# Reading an interface: a minibinder against a YybH family protein

The starting design was a 94-residue minibinder whose β-sheet lay against the strands of its target, a YybH family protein from Pantoea. Every structure and every effect on binding described here was computed, not measured.

Target: MNELPVLQVIRRCDRSMTSRDYDALMQHYAEGASLMIKPRLTVTGKAAMRRAFKAIVQDKRVVEQGRMAVIERGKTALVIMETVLRYPCQQENHVETTRRATYVFRRDSDGQWRCTVDSACCPGMKPPVRM

Starting binder: MKFKEYSITFSVDYFDEDGILSAENLAEVFSDYLEEIPELKEAVKEIKEGEITISIAKDDEGNLIRFSTEENWFVLYGEKEGDKFIATLYVLEN

The predicted pose of the binder on its target:
Amino acid sequence: MNELPVLQVIRRCDRSMTSRDYDALMQHYAEGASLMIKPRLTVTGKAAMRRAFKAIVQDKRVVEQGRMAVIERGKTALVIMETVLRYPCQQENHVETTRRATYVFRRDSDGQWRCTVDSACCPGMKPPVRM
Amino acid sequence: MKFKEYSITFSVDYFDEDGILSAENLAEVFSDYLEEIPELKEAVKEIKEGEITISIAKDDEGNLIRFSTEENWFVLYGEKEGDKFIATLYVLEN
């Protein structure tokens, strides 16, 4: 597979979230990484981040990847992506939300790409208008 | 995903003491770039109308600033160097 290394890391993060393996998940984050939970609410550090991810995963939602851009410059990679969150609904079963995430990854001295900023689930961002 | 890429540099004095960049200050910064970056005309307008929420996140080296307007997403990532914030603005279609 000729996929960019940061995309492989993102895929591993998704698997760790699905299996609720938070120890594995945190290996892909830098020690002082930041996670934005809400507008103007950021948690820093792996312990707080682990707690936040546990709360997020409790939903029974389906996550599908949408559009993505990966911009690699030296040892920094910026990942701009959309995800479609689909919630099972007894009446409609069609509740969908598009979320926009941006990740900053840096390549550490050991050669591993680790996330330093995880800015996802940012309420107030206008969803895309499809034509 | 298609995007356009632009360089933006501005004074670190636009950030407050907590590292927050107000919508008003961001609009002022963007007003200097309207000829170079046409998409910022919509952004400045919507910021002034109070239609936009701006999110800021940091790592050890940089600041990530995100918002969207009716037609575009904006992702601004940059770092402080001395008294300047040196950044790249990515403009993506909604």
């Amino acid at each position: 597979m000729n996929e960019l290394p940061v995309l492989q890391v993102i895929r591993r993060c998704d698997r760790s979230m699905t299996s609720r393996d938070y120890d594995a998940l945190m290996q892909h984050y830098a020690e002082g990484a930041s996670l934005m939970i809400k507008p103007r609410l950021t948690v820093t550090g792996k312990a707080a981040m682990r707690r936040a991810f546990k709360a997020i995963v409790q939903d029974k939602r389906v996550v599908e990847q949408g559009r993505m851009a990966v911009i690699e410059r030296g040892k920094t990679a910026l990942v701009i992506m959309e995800t479609v969150l689909r919630y099972p609904c007894q009446q409609e079963n069609h509740v969908e939300t598009t979320r926009r995430a941006t990740y900053v990854f840096r390549r550490d001295s050991d050669g591993q790409w680790r996330c330093t900023v995880d800015s996802a689930c940012c309420p107030g961002m206008k969803p895309p208008v499809r034509m | 995903m298609k995007f356009k890429e632009y360089s933006i540099t501005f004074s670190v004095d636009y950030f407050d003491e907590d590292g927050i960049l107000s919508a008003e200050n961001l609009a002022e910064v963007f007003s200097d770039y309207l000829e170079e970056i046409p998409e910022l005309k919509e952004a400045v307008k919507e910021i002034k109308e109070g239609e936009i929420t701006i999110s800021i996140a940091k790592d050890d080296e940089g600041n990530l600033i995100r918002f969207s307007t009716e037609e575009n997403w904006f992702v601004l990532y940059g770092e402080k160097e001395g008294d300047k914030f040196i950044a790249t603005l990515y403009v993506l279609e909604n």

Binder Met1, Phe3, Trp73, Val75, Tyr90 and Leu92 covered a hydrophobic patch around target Ile71, Leu78 and Ile80. Binder Leu64 and Arg66 met target Thr102. Binder Glu5 formed a salt bridge with target Arg73, as did Asp59, Glu61 and Glu79 with target Arg106. Below, residues belong to the binder unless marked as the target's.

## 1. Arg66 to Glu, Glu70 to Pro, Tyr90 to Phe

There was reason to expect weaker binding from these changes. Arg66 had hydrogen-bonded to target Arg100 and Ser119, whereas Glu66 bonded only to target Thr102. Phe90 kept the tyrosine's packing, but Asp59 and Glu79 lost their salt bridges to target Arg106.

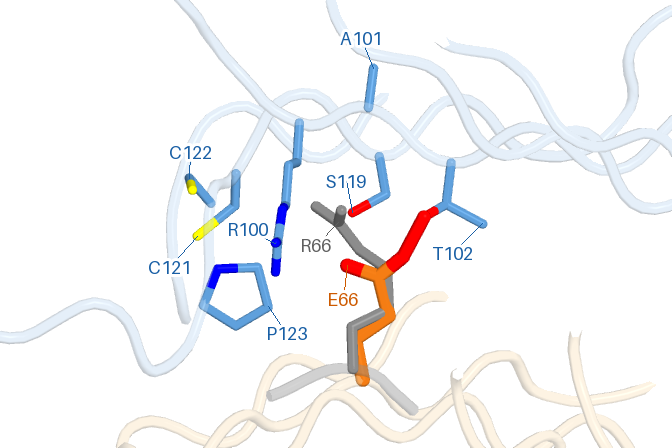
Arg66 to Glu, with the old side chain gray, the new one orange, and target residues including Arg100, Thr102 and Ser119 blue. Each close-up shows one of several predicted models, with close polar atoms joined by dashes; some don't hold up in repeat predictions, and the text doesn't count them.

## 2. Ala57 to Leu, Leu64 to Met, Glu70 to Lys

For this binder, the changes were predicted to hinder binding greatly. Leu57 and Met64 both gained hydrophobic contact with target Val117, but Arg66 and Asn94 lost hydrogen bonds to target Arg100. The new packing may have displaced useful polar contacts.

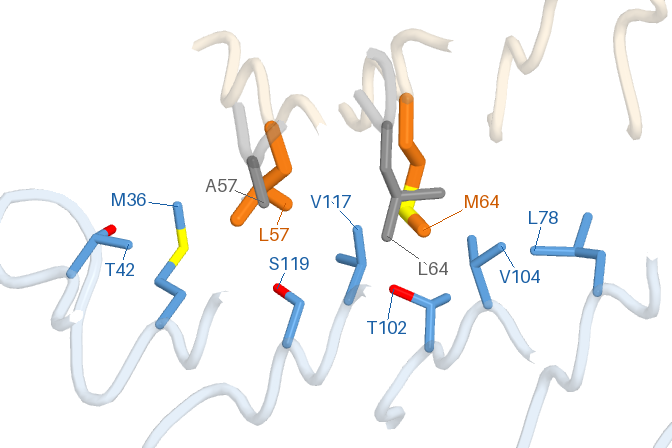
Leu64 to Met and Ala57 to Leu, near target Met36, Thr102 and Val117.

## 3. Leu64 to Lys, Arg66 to Gln, Glu70 to Asp, Glu79 to Ala

Modelled binding after these changes was much reduced. The binder shifted, and positions 64, 66 and 79 all lost steady contact. A new salt bridge from Asp70 to target Arg99 apparently could not compensate.

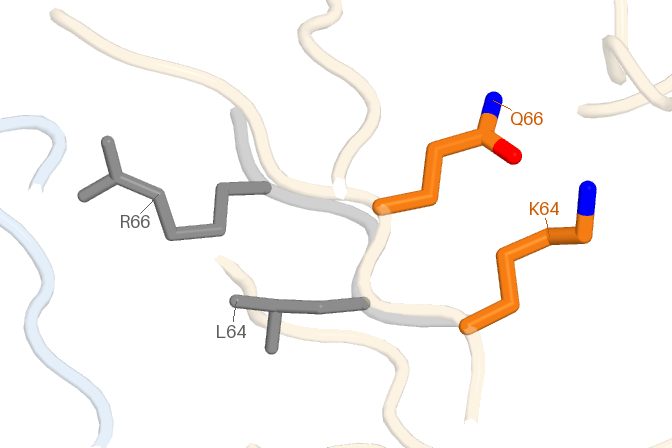
Arg66 to Gln and Leu64 to Lys, with the old binder superimposed on the new pose.

## 4. Leu64 to Gln, Glu70 to Phe, Asn94 to His

The prediction for this mutant was far worse binding. Again the binder moved. Position 64 left target Thr102, position 94 lost its hydrogen bond to target Arg100, and Phe70 found no lasting partner.

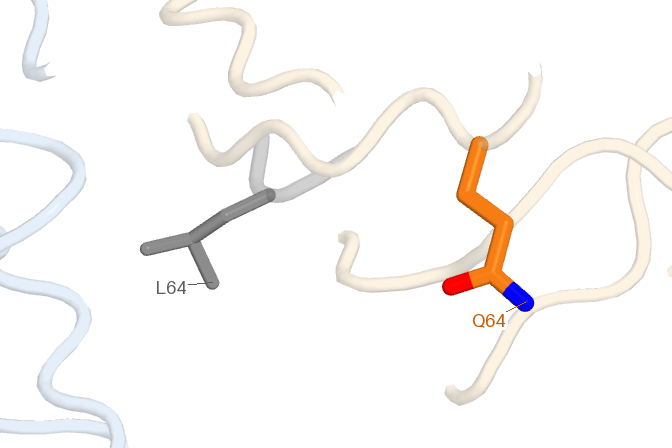
Leu64 to Gln, with the old binder superimposed on the new pose.

## 5. Met1 to Leu, Glu5 to Arg, Leu92 to Asn

The binder bearing these changes was predicted to underperform the running best. Arg5 put a positive charge beside target Arg73, replacing a salt bridge with likely repulsion. Leu1 lacked the backbone hydrogen bond to target Met68, and polar Asn92 gave up target Ile80.

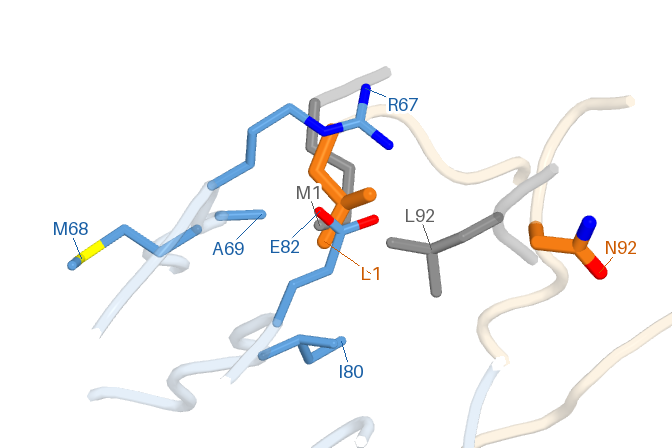
Met1 to Leu and Leu92 to Asn, near target Arg67, Met68 and Ile80.

## 6. Met1 to Trp, Glu61 to Arg, Phe67 to Tyr, Glu79 to Phe

When these changes were introduced, the modelled complex was weaker. Trp1 reached new target surface but lost the backbone bond to target Met68. Target Arg106 lost its salt bridges to binder positions 59, 61 and 79, and faced a like charge in binder Arg61.

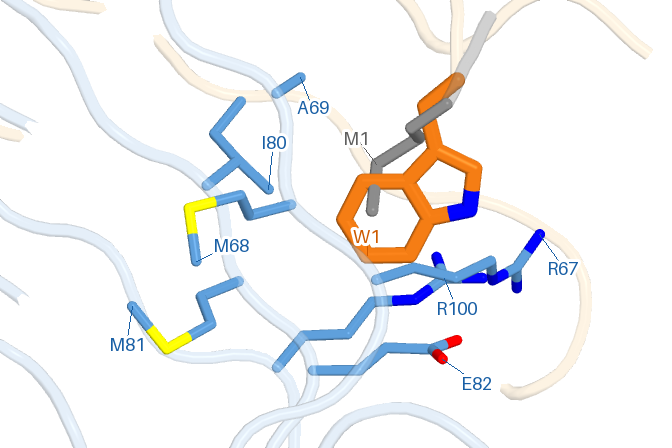
Met1 to Trp, near target Arg67, Met68, Ile80 and Glu82.

## 7. Thr53 to Glu, Glu61 to Lys, Trp73 to Phe

These changes gave reason to expect stronger binding, and the mutant became the running best. Glu53 settled against target Pro39 and Gly124, which threonine had only grazed. The smaller Phe73 kept target Arg100 but released target Ile80. Lys61 still lay against target Arg106, so the salt bridge from position 61 appeared dispensable.

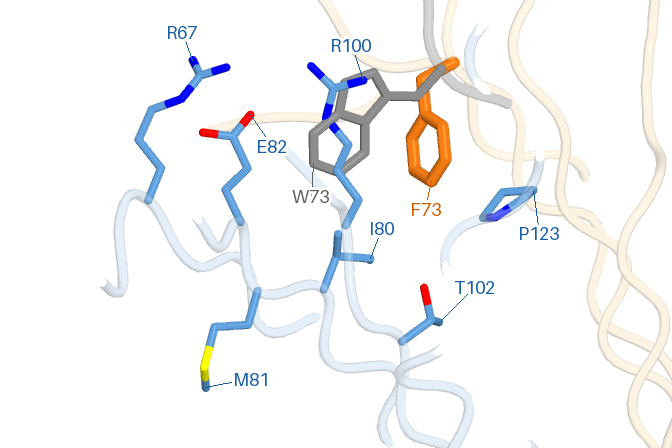
Trp73 to Phe, near target Ile80, Arg100 and Thr102.

## 8. Ser55 to Ala, Ser68 to Glu, Tyr77 to Leu, Leu92 to Phe

This combination was predicted to help binding and was carried forward. Glu68 gained a salt bridge to target Arg100, and the larger Phe92 covered target Ile71 and Ile80. Position 55 moved from target Pro123 to target Met36. Charge pairing and hydrophobic burial plausibly outweighed losing Tyr77's hydrogen bond to target Arg106.

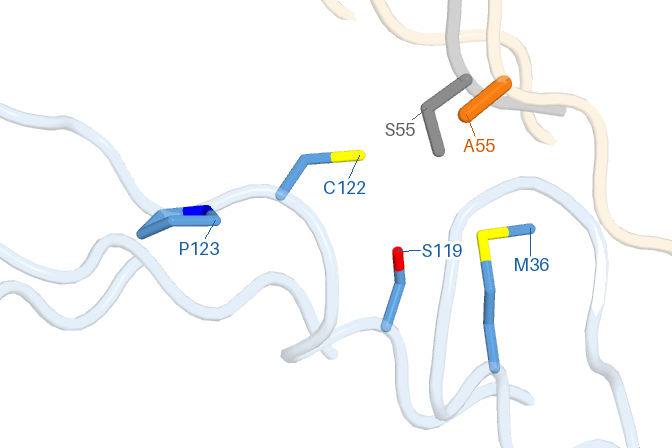
Ser55 to Ala, near target Met36 and Pro123.

## 9. Leu64 to Arg, Arg66 to Val, Leu77 to Asn

After these changes, computed binding fell sharply. Valine could not supply Arg66's side-chain hydrogen bonds, and Arg64 brought positive charge close to target Arg106. Position 77 remained marginal.

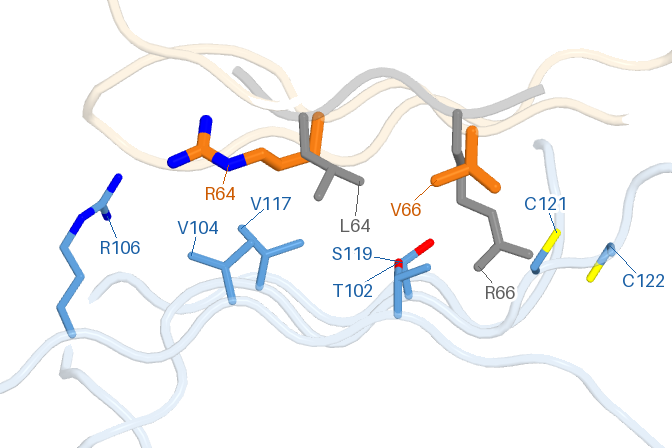
Arg66 to Val and Leu64 to Arg, near target Thr102, Arg106 and Ser119.

## 10. Leu64 to Glu, Arg66 to Tyr, Phe92 to Leu

The computed verdict on this mutant was far worse. The binder shifted, leaving Glu64 and Tyr66 without stable partners, and Leu92 lost the ring's contacts with target Ile71 and Ile80.

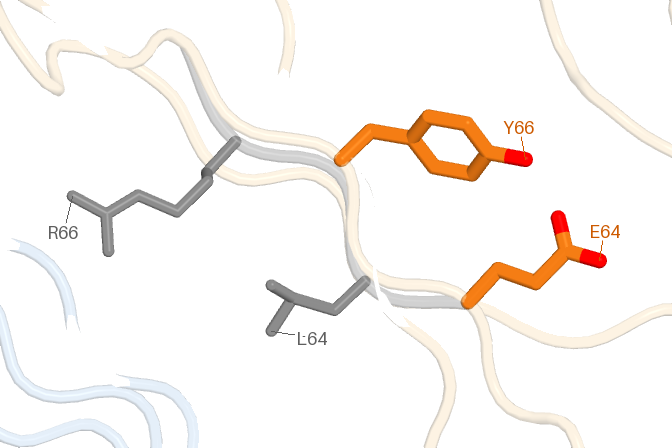
Arg66 to Tyr and Leu64 to Glu, with the old binder superimposed on the new pose.

## 11. Phe3 to Tyr, Asp59 to Leu, Lys61 to Phe, Glu68 to Leu

In the predictions, this mutant underperformed the running best. Replacing the carboxylates removed salt bridges to target Arg106 and Arg100 and a hydrogen bond to target Thr116. New nonpolar contacts, Phe61 with target Val104 and Leu68 with target Met125, seemed a poor exchange. Tyr3 stayed on target Ile71.

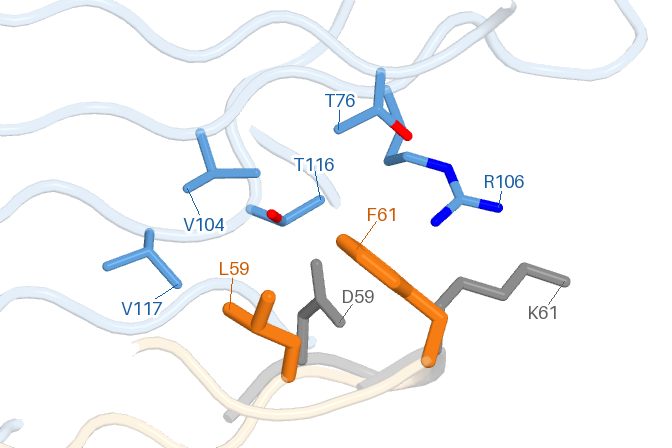
Asp59 to Leu and Lys61 to Phe, near target Val104, Arg106 and Thr116.

## 12. Glu53 to Val, Arg66 to Trp, Glu93 to Tyr

With these changes, the modelled complex was about as tight as before, and the running best stood. Trp66 traded arginine's hydrogen bonds for contact with target Met36, Ser119 and Met125, so its broad ring may have compensated. Val53 still met target Pro39, and Tyr93 kept the backbone bond to target Arg67.

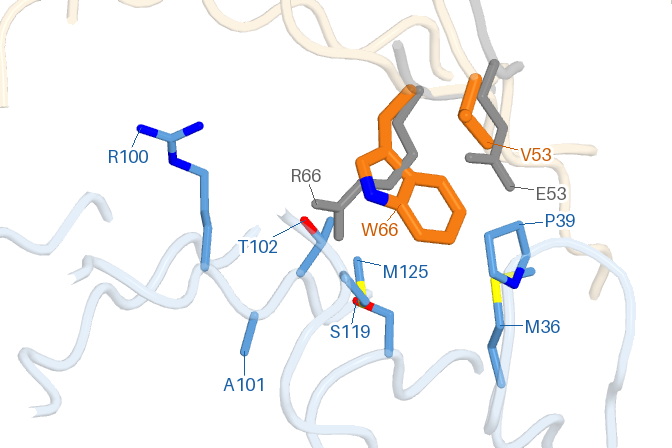
Arg66 to Trp and Glu53 to Val, near target Met36, Pro39, Ser119 and Met125.

## 13. Ile56 to Gln, Asp60 to Arg, Arg66 to Glu

There were grounds to expect stronger binding from this mutant, which became the running best. Glu66 hydrogen-bonded to both target Thr102 and Ser119, while Ala55 gained target Cys121 and Ala57 gained target Met36. Gln56 hardly reached the target, and Arg60 had no steady partner. Glu66 had also appeared in mutant 1, so its value probably depended on the surrounding sequence.

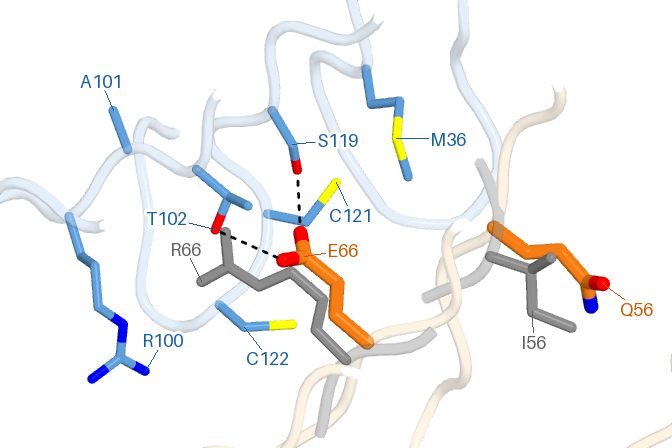
Arg66 to Glu and Ile56 to Gln, with target Met36, Thr102 and Ser119.

## 14. Ile54 to Val, Glu66 to Arg, Phe67 to Trp, Tyr90 to Phe

For this binder, the changes were predicted to hinder binding. Arg66 recovered its bond to the backbone of target Arg100, and the other changed positions contacted the target as before. These local contacts did not explain the decline, although Met1 lost its backbone bond and Ala55 left target Cys121.

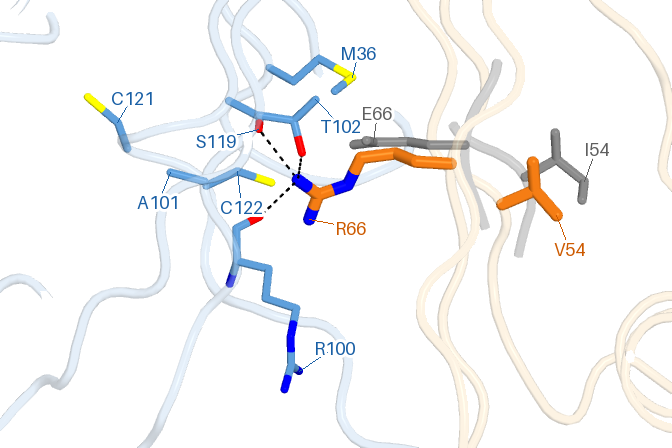
Glu66 to Arg and Ile54 to Val, with target Arg100, Thr102 and Ser119.

## 15. Glu5 to Asp, Lys61 to Leu, Leu64 to Phe

Predicted binding after these changes was essentially unchanged, and they were not kept. Asp5 preserved the salt bridge to target Arg73, and Leu61 stayed against target Arg106. Phe64 spread beyond target Thr102 to target Met36, Val104, Val117 and Ser119, but Ala57 lost target Val117. Broader contact brought no evident net gain.

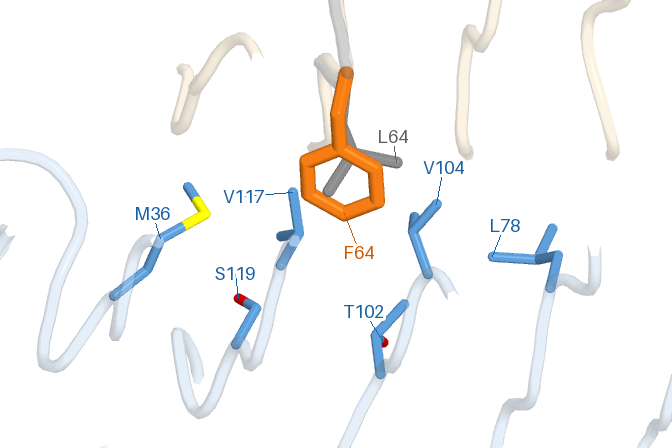
Leu64 to Phe, near target Met36, Thr102, Val104 and Val117.

## 16. Val44 to Ile, Ala57 to Gly, Lys58 to Asp

The prediction here was no real difference, leaving the running best in place. Gly57 surrendered most of alanine's contact with target Met36 and Val117, perhaps offset by a backbone hydrogen bond from Asp58 to target Ser34. Position 44, in a helix, lay outside the interface.

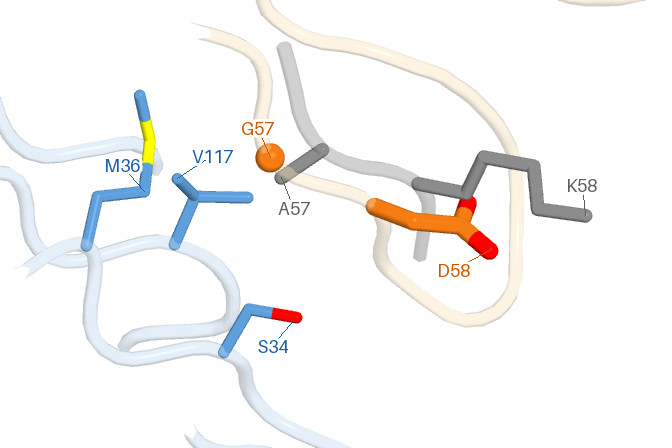
Ala57 to Gly and Lys58 to Asp, near target Ser34, Met36 and Val117.

## 17. Glu66 to Ile, Glu68 to Leu, Phe73 to Leu, Phe92 to Tyr

The binder bearing these changes was predicted to fall far short of the running best. Its pose shifted, and the nonpolar residues at 66 and 68 lost the hydrogen bonds to target Thr102 and Ser119 and the salt bridge to target Arg100. Leu73 retained only target Ile80, while Tyr92 exchanged target Ile71 for target Arg100.

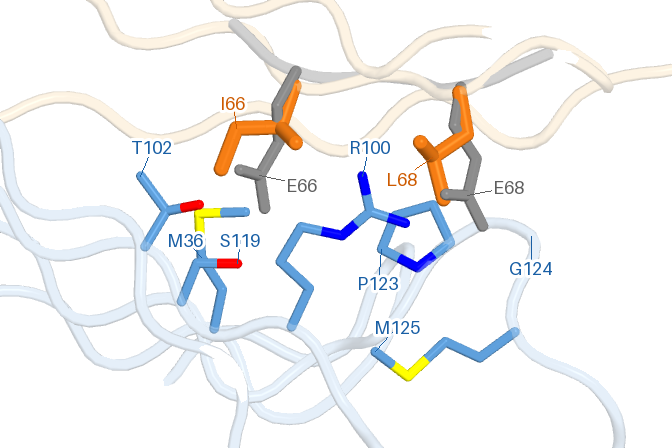
Glu66 to Ile and Glu68 to Leu, near target Arg100, Thr102 and Ser119.

## 18. Glu5 to Gln, Arg60 to Phe, Lys61 to Thr

When these changes were introduced, the modelled complex was far weaker. The binder docked differently, without the salt bridge to target Arg73. Phe60 and Thr61 now occupied the area around target Met68 and Ile80, where Met1 had sat. An exposed aromatic ring may have encouraged this competing arrangement.

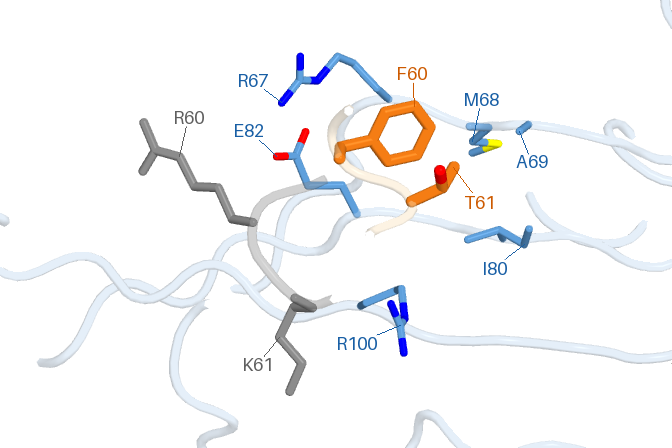
Arg60 to Phe and Lys61 to Thr near target Met68, Ile80 and Arg100, with the old binder superimposed on the new pose.

## 19. Ala57 to Gly, Lys61 to Thr, Phe73 to Tyr

There was reason to expect neither stronger nor weaker binding, and the changes were not kept. Tyr73 preserved the ring's packing and added a hydrogen bond to target Thr102, but Leu64 and Glu66 lost their contacts with that residue. Gly57 again made little contact, and Thr61 stayed against target Arg106.

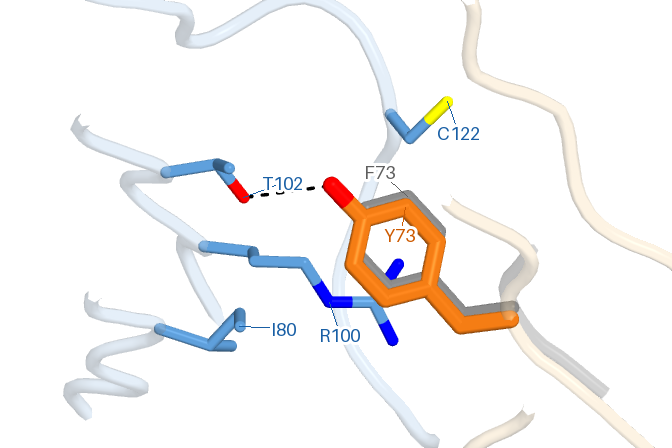
Phe73 to Tyr, near target Ile80, Arg100, Thr102 and Cys122.

## What the predictions favored

The best design was mutant 13, which also carried the changes from mutants 7 and 8. It was predicted to bind far better than the start, with a confidently modelled interface.

Final binder: MKFKEYSITFSVDYFDEDGILSAENLAEVFSDYLEEIPELKEAVKEIKEGEIEIAQAKDRKGNLIEFETEENFFVLLGEKEGDKFIATLYVFEN

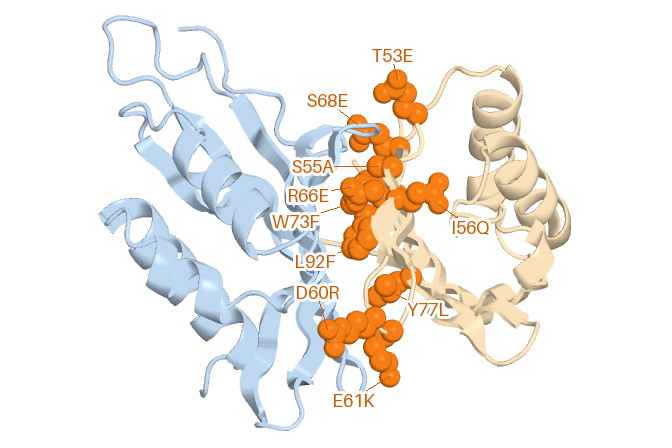
The final complex, with the target pale blue, the binder pale orange, and side chains that differ from the start as orange spheres.

Because changes always came in groups, preferences at single positions remained inferences. The predictions favored hydrophobic cover over target Ile71, Leu78 and Ile80, supplied by binder Met1, Val75 and aromatic rings at 3, 73, 90 and 92. Around that patch they favored acidic residues at binder positions 5, 59 and 68, paired respectively with target Arg73, Arg106 and Arg100. Backbone bonds from Met1 and Glu93 held target Met68 and Arg67, while Glu53, Ala55 and Ala57 fitted around target Met36 and Pro39.

Facing target Thr102 and Ser119, the predictions favored a hydrogen-bonding Glu or Arg at binder position 66, with Trp tolerated, and Leu or Phe at 64. Position 61 accepted varied side chains. The combinations to avoid were those placing Met or a polar or charged residue at 64, placing Val, Ile, Gln or Tyr at 66, replacing Met1 or Tyr90, or removing the negative charge at 5, 59 or 68.